Mutating a minibinder against a DUF2004 protein

The target is a DUF2004 domain-containing protein from Bacteroidota, or possibly one domain of it.

Target sequence: MTIKHFEEIDLNNLSDYYSKEIKLNGNTVNVDLNFDSATLTESDVNNLNNVFNLLQDLLKNSLTWIQQDLRTGVDVQEYINFHLEDFFEEEPEEILVGTDKSLSNQDRFLQTLHVSRIGIYPSTKDNYVVMDYMTNEDLSNYILVINVKSDLNLNYITIES

Starting binder sequence: MKPPYVRIQRGDEDRLERLLALLEERGAELVDIEPEGSDEPSIRDFTFEASGLPVHIRVLSPAFVRRMKAFAELLKADAQ

Folding the sequences together gives this model.
Amino acid sequence: MTIKHFEEIDLNNLSDYYSKEIKLNGNTVNVDLNFDSATLTESDVNNLNNVFNLLQDLLKNSLTWIQQDLRTGVDVQEYINFHLEDFFEEEPEEILVGTDKSLSNQDRFLQTLHVSRIGIYPSTKDNYVVMDYMTNEDLSNYILVINVKSDLNLNYITIES
Amino acid sequence: MKPPYVRIQRGDEDRLERLLALLEERGAELVDIEPEGSDEPSIRDFTFEASGLPVHIRVLSPAFVRRMKAFAELLKADAQ
Repeated sequence: MTIKHFEEIDLNNLSDYYSKEIKLNGNTVNVDLNFDSATLTESDVNNLNNVFNLLQDLLKNSLTWIQQDLRTGVDVQEYINFHLEDFFEEEPEEILVGTDKSLSNQDRFLQTLHVSRIGIYPSTKDNYVVMDYMTNEDLSNYILVINVKSDLNLNYITIES
Repeated sequence: MKPPYVRIQRGDEDRLERLLALLEERGAELVDIEPEGSDEPSIRDFTFEASGLPVHIRVLSPAFVRRMKAFAELLKADAQ
């Protein structure tokens, strides 16, 4: 019994933290496992492997959730407007470089987002996967955080720094 | 924009201790911990109030959640 992507982990000698970089869709993403118990059940390992088996689907769904929040929610709009309003007088094109100029500035900003880190917390069913989206990291240290339940459905979106 | 959560995660040991020292210096009081009543301290959102303004702290490490809870108890005892 092994954890996909973390096959080197000795489940009989579990540490509280494991981290590695994984290539996802041509991007380097930091993935970490956060344990608060010295042991894992077979069910715990199966749930972890389910996340990794569905990782591409999760990435796709997280983008859909961001787009839905932009239309009907508040968190993504606040994240985008904070960045565009802060750079409005200087040069919004600096943060929008390389994006499709036929789109609204909000939709252009969405094109700048990338996943920088995925944290997994096997003991926290409501926040089992925490996905960190970032814009240009030279310009902002604010994180658009997608909080995912153990059933891989969205819990909520937060802005953190 | 609402104030973002201050994130404390693995590797933030020095940042956490500086934050706690600041909260103590400003006479902060614990207002809320979410989720309430959970037995597992993996992720918790702490809300403190300092000078009538909320400080929202999201802690993404079980050890740091335990540290934060101990800190909150010390603040409560010092206010006695």

Every structure and binding outcome here comes from computation rather than experiment.

1. Q: Is the Y5I, I43V mutant predicted to bind more tightly than the starting design? A: No, predicted binding is essentially unchanged. In the binder's first strand, Ile5 keeps the backbone hydrogen bonds that Tyr5 made to the target's Ile159 and Ser161, and adds contact with Thr158 and Glu160. In the third strand, Val43 rests against the target's Tyr121 as Ile43 did, and also meets Thr124 and Asn127. Both mutations preserve the existing interactions at their positions, which may be why little changes. The starting design remains the running best.

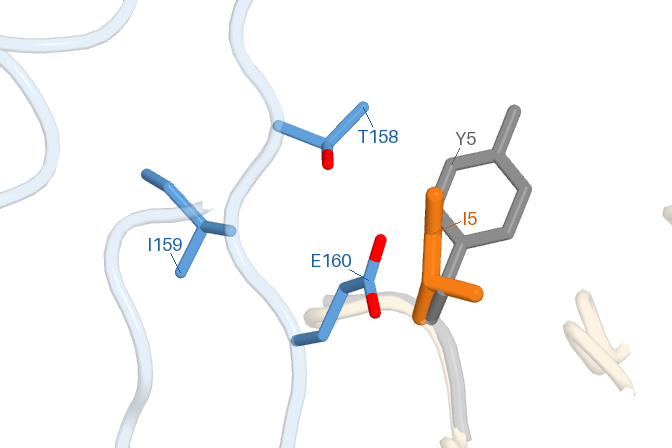
Y5I beside the target's Thr158, Ile159 and Glu160, with the old side chain gray, the new one orange and target residues blue. Each close-up shows one of several predicted models, with close polar atoms joined by dashes; the discussion ignores those that don't recur across predictions.

2. Q: Will the target be bound less tightly, in the model, after V6L and R58M? A: Yes, less tightly. Arg58, in the binder's fourth strand, hydrogen-bonds to the target's Asn147, Tyr156 and Thr158 and forms a salt bridge with Glu160. Uncharged Met58 merely lies against Glu160. Binder residue 6 only grazes the target's Ser161 as either valine or leucine, so the lost polar network is the likelier cause. Neither mutation is kept.

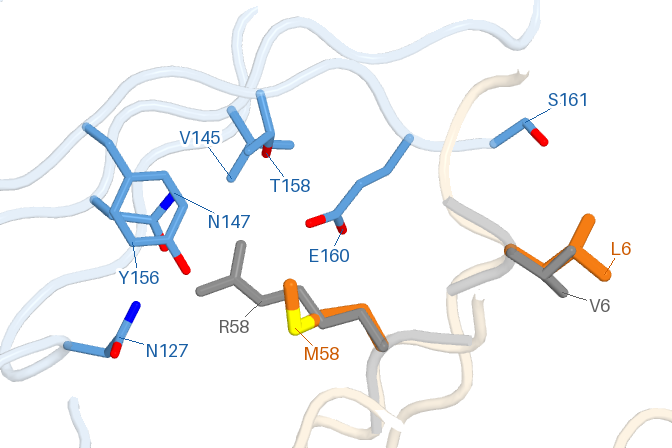
R58M and V6L, with the target's Asn147, Tyr156, Thr158, Glu160 and Ser161.

3. Q: Do K2L and D45F do anything to predicted binding? A: Not really. Near the binder's N-terminus, Lys2's salt bridge with the target's Asp75 gives way to contact between Leu2 and the target's Glu78. In the third strand, Phe45 settles against the target's Tyr156, which Asp45 hardly reached. The gains and losses may cancel, or may all be minor. The running best stands.

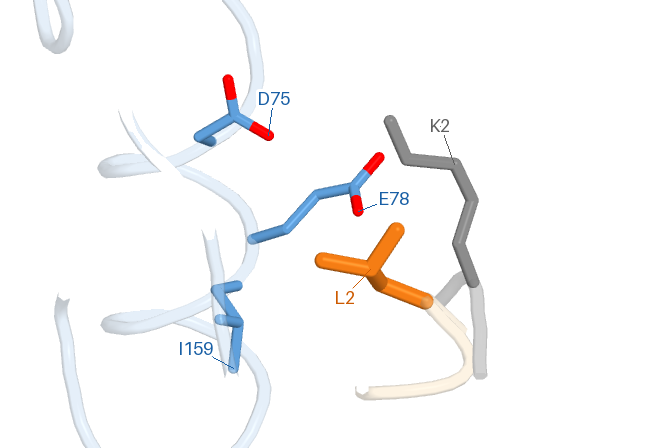
K2L near the target's Asp75, Glu78 and Ile159.

4. Q: Is the V6E, S42H mutant expected to hold the target more tightly than the running best? A: No; predicted binding is weaker. Binder loop residue Ser42 hydrogen-bonds to the target's Asp36 and Ser123. His42 keeps the bond to Ser123, but only leans on Asp36 and nearby Tyr121. Glu6 stays at the fringe of the interface, while the binder's Arg7 loses contact with the target's Ile143. The lost Asp36 bond may matter, as may an added negative charge near an acidic target, but the two cannot be separated here. Both mutations are dropped.

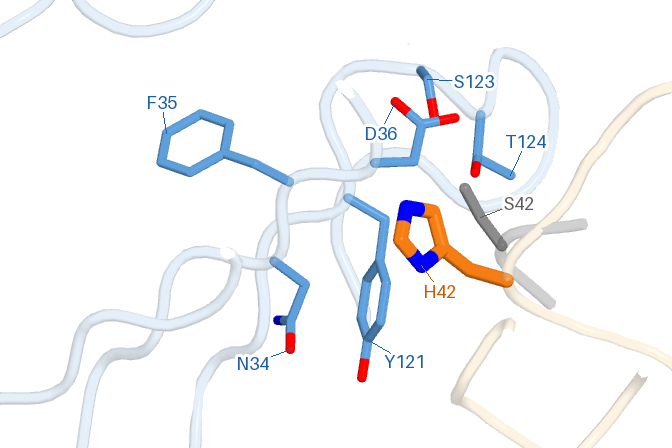
S42H among the target's Asp36, Tyr121, Ser123 and Thr124.

5. Q: Is the target predicted to be bound less tightly after Y5M? A: No, more tightly. The binder's Met5 makes the same backbone hydrogen bonds to the target's Ile159 and Ser161 as Tyr5 did. Elsewhere, the binder's Lys2 loses its salt bridge with Asp75, and its Arg58 loses the bond to Thr158. The improvement belongs to this single mutation, although the contacts do not explain it. Y5M is carried forward in the new running best.

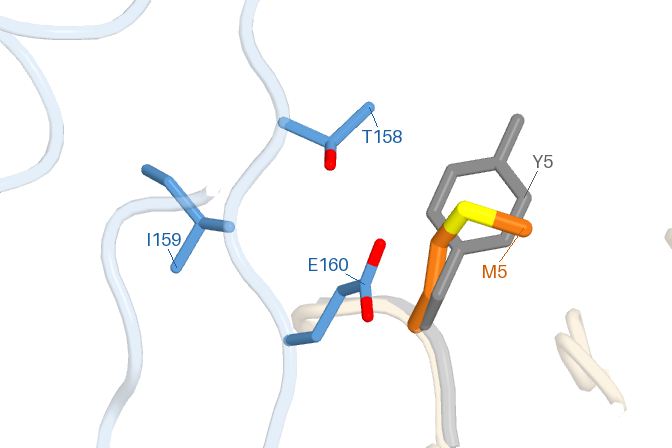
Y5M alongside the target's Thr158, Ile159 and Glu160.

6. Q: Do M5D and L60G have any effect on computed binding? A: Yes, they weaken it greatly, and the binder can no longer be placed reliably on the target. Beforehand, the binder's Met5 pairs with the target's last strand, and Leu60, in the binder's fourth strand, sits against the target's Tyr121. Aspartate and glycine both tend to destabilize strands, and glycine leaves no side chain to cover the aromatic ring. Either mutation could be responsible, and neither is kept.

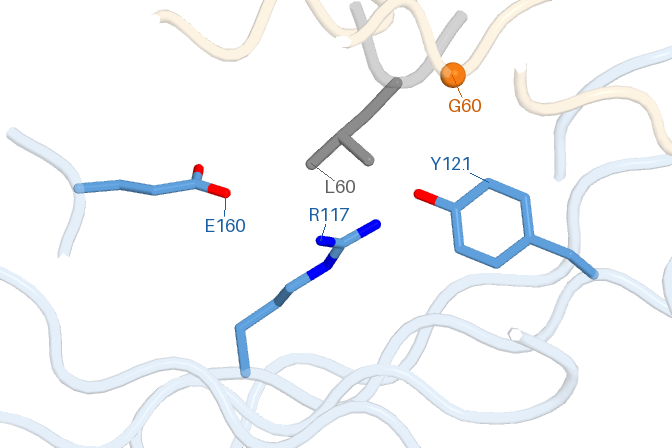
L60G, with the target's Arg117, Tyr121 and Glu160.

7. Q: Does the P4D mutant bind more tightly than the running best in the prediction? A: No, it binds about as well. Pro4, in the binder's first strand, nestles against the target's Tyr142, Ile159 and Glu160, whereas Asp4 makes no lasting contact. The binder's Met5 now meets Glu160, and its Lys2 replaces Met1 against the target's Phe82. This end of the binder seems able to rearrange at little cost. Pro4 stays.

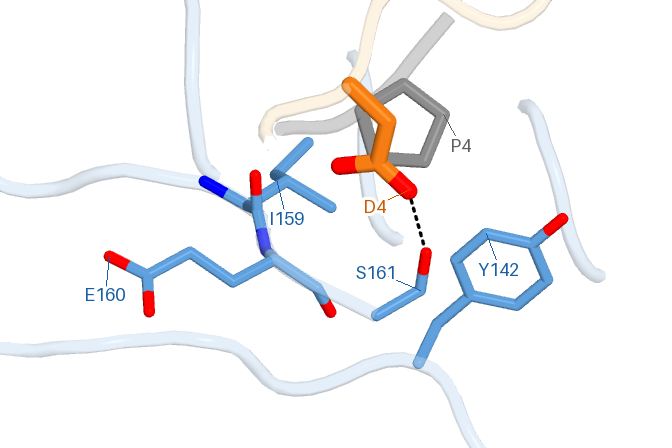
P4D near the target's Tyr142, Ile159, Glu160 and Ser161.

8. Q: Will modelled binding be looser after D45E and F64L? A: No, tighter. The binder's Glu45, one methylene longer than aspartate, reaches far enough to hydrogen-bond to the target's Tyr156. Residue 64, in the binder's second helix, has no consistent target contact before or after. The binder's Leu60 also gains contact with the target's Val130. The new bond, the extra hydrophobic contact or an indirect effect of Leu64 could each contribute. Both mutations enter the running best.

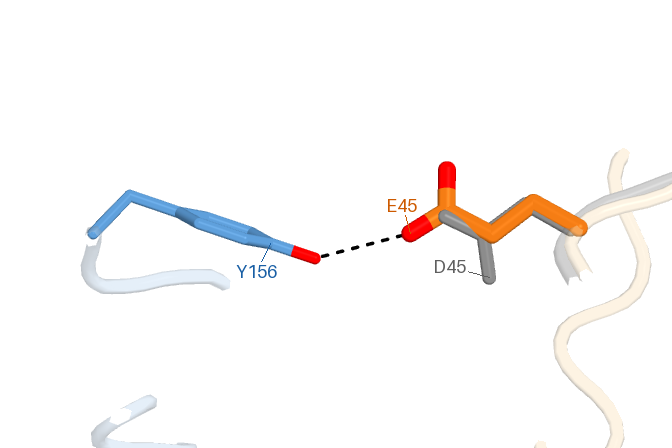
D45E beside the target's Tyr156.

9. Q: Do L60E and P62E change predicted binding at all? A: Yes, they weaken it. The binder's Leu60 covers the target's Tyr121 and Val130. Glu60 trades that hydrophobic contact for a hydrogen bond to Tyr121 and a salt bridge with the target's Arg117, while coming close to the negative Glu160. In the binder's second helix, Glu62 gains hydrogen bonds to the target's Asp36 and Ser37, but puts a like charge beside Asp36, where Pro62 rested uncharged. Repulsion and lost packing plausibly outweigh the new bonds. The running best is unchanged.

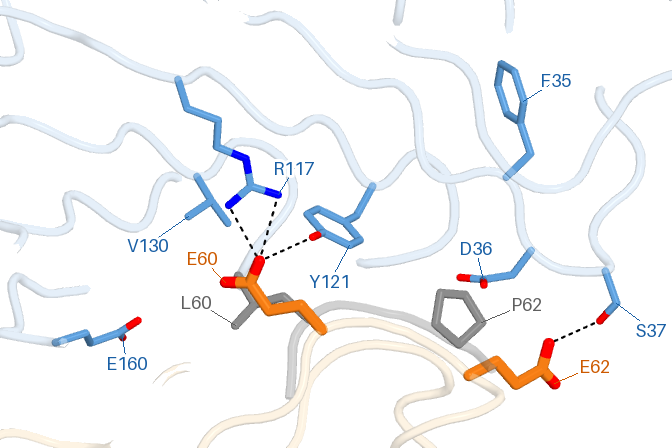
L60E and P62E, with the target's Asp36, Ser37, Arg117, Tyr121, Val130 and Glu160.

10. Q: Is the D39A, E45R mutant predicted to grip the target more tightly than the running best? A: No, predicted binding hardly moves. Binder loop residue 39 does not engage the target in either form. Arg45 gives up Glu45's hydrogen bond to the target's Tyr156 and finds no replacement. That bond therefore looks dispensable, unless the removal of negative charge compensates, and it may not account for the gain in mutant 8. Neither mutation is adopted.

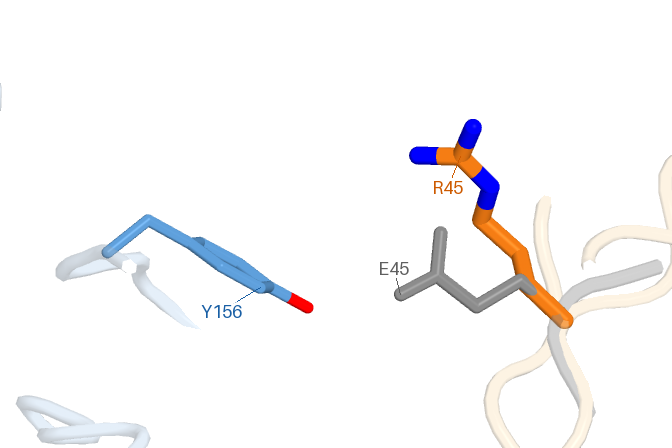
E45R beside the target's Tyr156.

11. Q: Is the target expected to be held less tightly after R10H and R44K? A: No, more tightly. In the loop after the binder's first strand, His10 keeps Arg10's contact with the target's Tyr17 but loses its salt bridge with Asp16. Residue 44, in the binder's third strand, has no regular target partner as arginine or lysine. The binder's Glu40 gains a hydrogen bond to the target's Thr124, which may help, though neither mutation can be credited alone. Both join the running best.

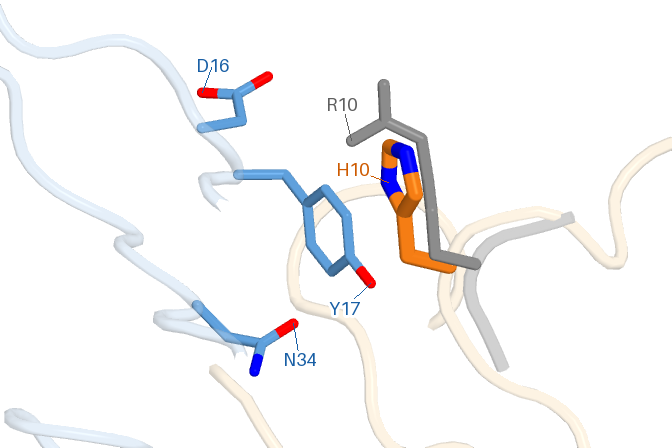
R10H near the target's Asp16, Tyr17 and Asn34.

12. Q: Do V6F and I43A do anything to modelled binding? A: Yes, they weaken it sharply. The binder's Ala43 is too short to reach the target's Tyr121 as Ile43 does, and only brushes Thr124. The binder also loses the hydrogen bonds from Glu40 to Thr124 and from Arg58 to Tyr156, along with Leu60's contact with Val130. Phe6 remains peripheral, so a plausible reading is that the bulk of Ile43 helps seat this part of the binder. Both mutations are discarded.

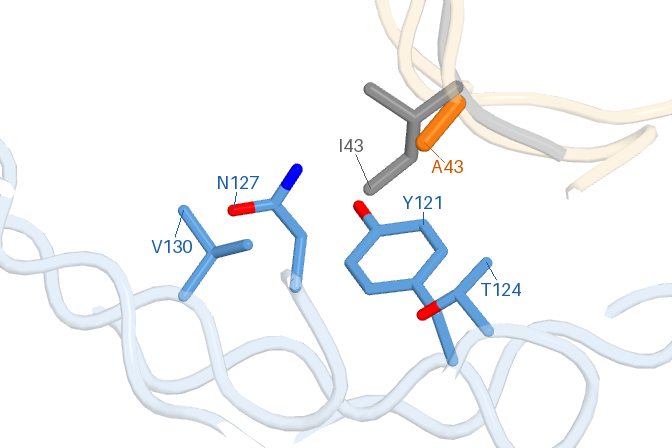
I43A, with the target's Tyr121, Thr124, Asn127 and Val130.

13. Q: Is tighter binding predicted for the P4K, V6R mutant than for the running best? A: No, the two come out about even. Like Asp4 earlier, the binder's Lys4 abandons proline's contacts with the target's Tyr142, Ile159 and Glu160. Arg6 skims the target's Ser161 just as valine does, and the binder's Ser42 picks up a hydrogen bond to Ser123. Tolerance of either charge suggests that position 4 contributes little through its side chain. The running best holds.

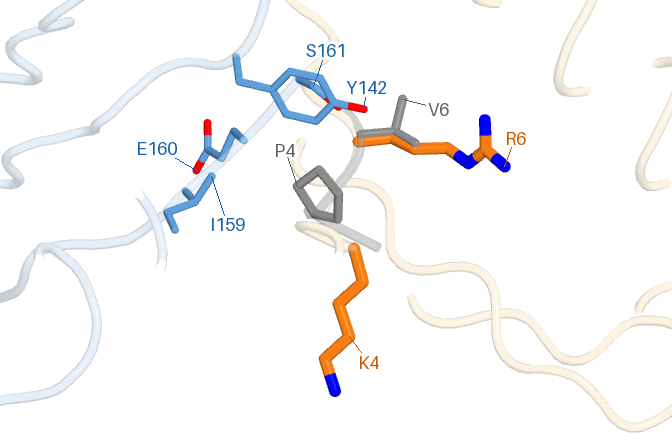
P4K and V6R near the target's Tyr142, Ile159, Glu160 and Ser161.

14. Q: Will the target be bound less tightly, by computation, after Q9L and I43R? A: Yes, much less tightly. In the binder's loop, Leu9 lies against the target's Arg117, which Gln9 scarcely met. The binder's Arg43 contacts the target's Asn127 instead of Tyr121, and the Glu40 and Arg58 hydrogen bonds lost in mutant 12 disappear again. Leu9 may share the blame, but the pattern suggests that position 43 needs a hydrophobic group on Tyr121, which isoleucine and valine supply and alanine and arginine do not. Neither mutation is kept.

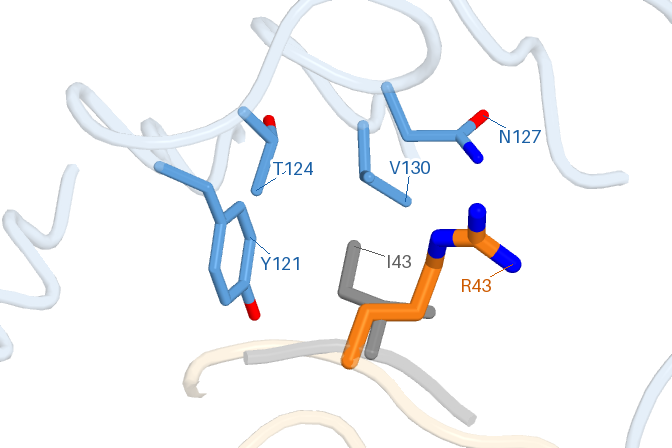
I43R among the target's Tyr121, Thr124, Asn127 and Val130.

15. Q: Does R7N make any difference to predicted binding? A: Not really. Arg7, in the binder's first strand, forms salt bridges with the target's Asp132 and Glu160 and a backbone bond with Ser161, but sits near the positive Arg117. Asn7 loses those bonds and that repulsion, still touches the target's Ile143, and hydrogen-bonds to Glu160. The binder's Gln9 now bonds to Asp132, while its Glu45 lets go of Tyr156. The replacement bonds and relieved repulsion may offset the losses. Arg7 stays.

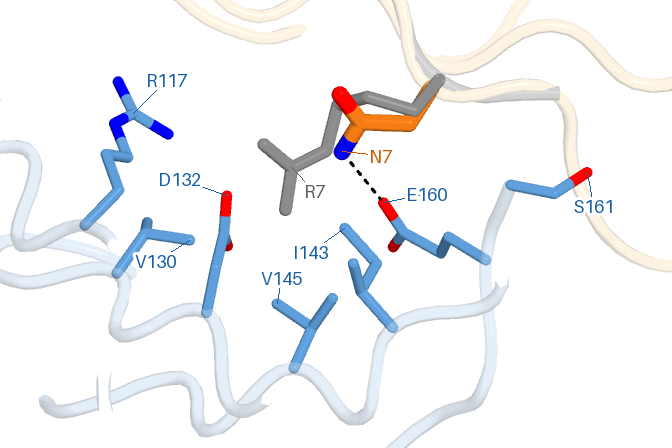
R7N, with the target's Arg117, Asp132, Ile143, Glu160 and Ser161.

16. Q: Is the Q9K, R58L mutant modelled as a tighter binder than the running best? A: No; it is predicted to be far weaker. The binder's Leu58 cannot reproduce arginine's hydrogen bonds to the target's Asn147 and Tyr156 or its salt bridge with Glu160. The binder's Glu45 also loses Tyr156, and its Leu60 loses Val130. Lys9, like Gln9, only just reaches the target's Arg117. Repulsion there is possible, but the larger disruption centres on position 58. Both mutations are dropped.

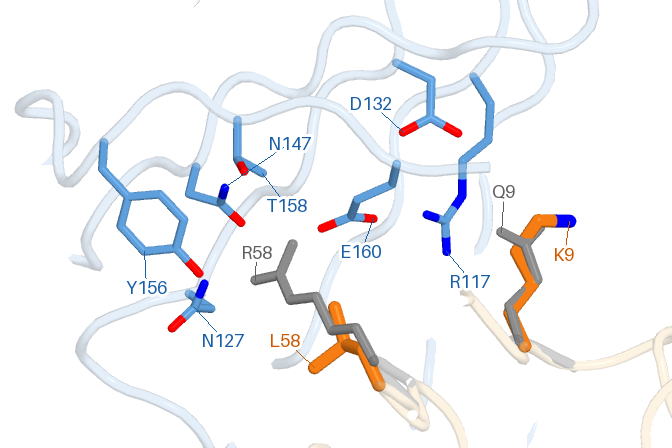
R58L and Q9K, with the target's Arg117, Asp132, Asn147, Tyr156 and Glu160.

17. Q: Does the prediction show the target bound less tightly after H10R and R58V? A: Yes, far less tightly. The binder's Arg10 recovers its salt bridge with the target's Asp16 and stays against Tyr17. Val58 touches the target's Glu160 but makes none of arginine's polar bonds, and the binder's Glu45 again loses Tyr156. Reverting position 10 may cost something, yet methionine, leucine and valine at 58 all accompany weaker predicted binding, which points to Arg58. The running best is retained.

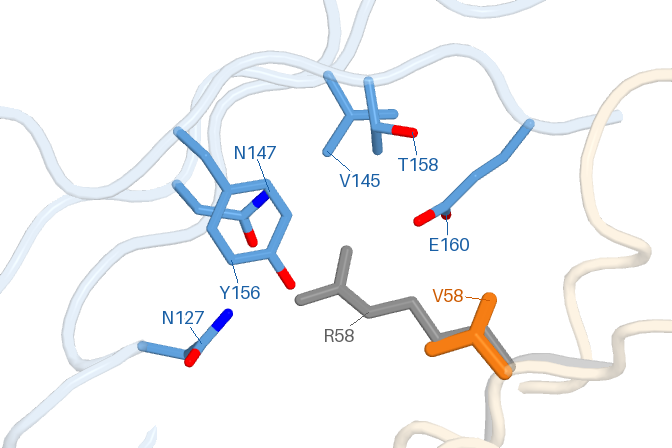
R58V, with the target's Asn147, Tyr156, Thr158 and Glu160.

The best design overall is mutant 11, which carries Y5M, R10H, R44K, D45E and F64L. It is predicted to bind far better than the starting design, with a confidently modelled interface.

Final binder sequence: MKPPMVRIQHGDEDRLERLLALLEERGAELVDIEPEGSDEPSIKEFTFEASGLPVHIRVLSPALVRRMKAFAELLKADAQ

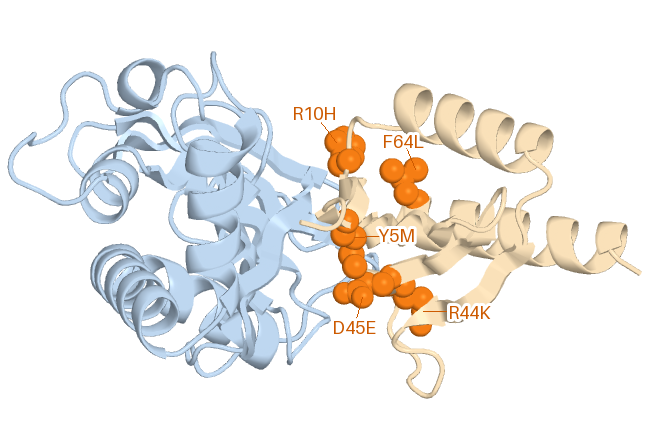
The final complex, with the target pale blue, the binder pale orange and side chains that differ from the start as orange spheres.

The predictions favor a binder whose first strand pairs with the target's C-terminal strand through the backbone at positions 5 and 7, with methionine the best residue tried at 5. They favor arginine at binder position 58, long and charged enough to link the target's Asn147, Tyr156 and Glu160. They also favor aliphatic side chains around the target's Tyr121: isoleucine or valine at binder position 43, and leucine at 60. Most of these preferences are inferred from paired mutations. Binder positions 2, 4, 39 and 45 appear forgiving, and 7 accepts asparagine as well as arginine.

The predictions argue against hydrophobic replacements for the binder's Arg58, very small or charged residues at 43 and 60, and new acidic side chains close to the target's Asp36 and Glu160. Where a side chain covers Tyr121, they favor keeping that cover over trading it for extra polar bonds.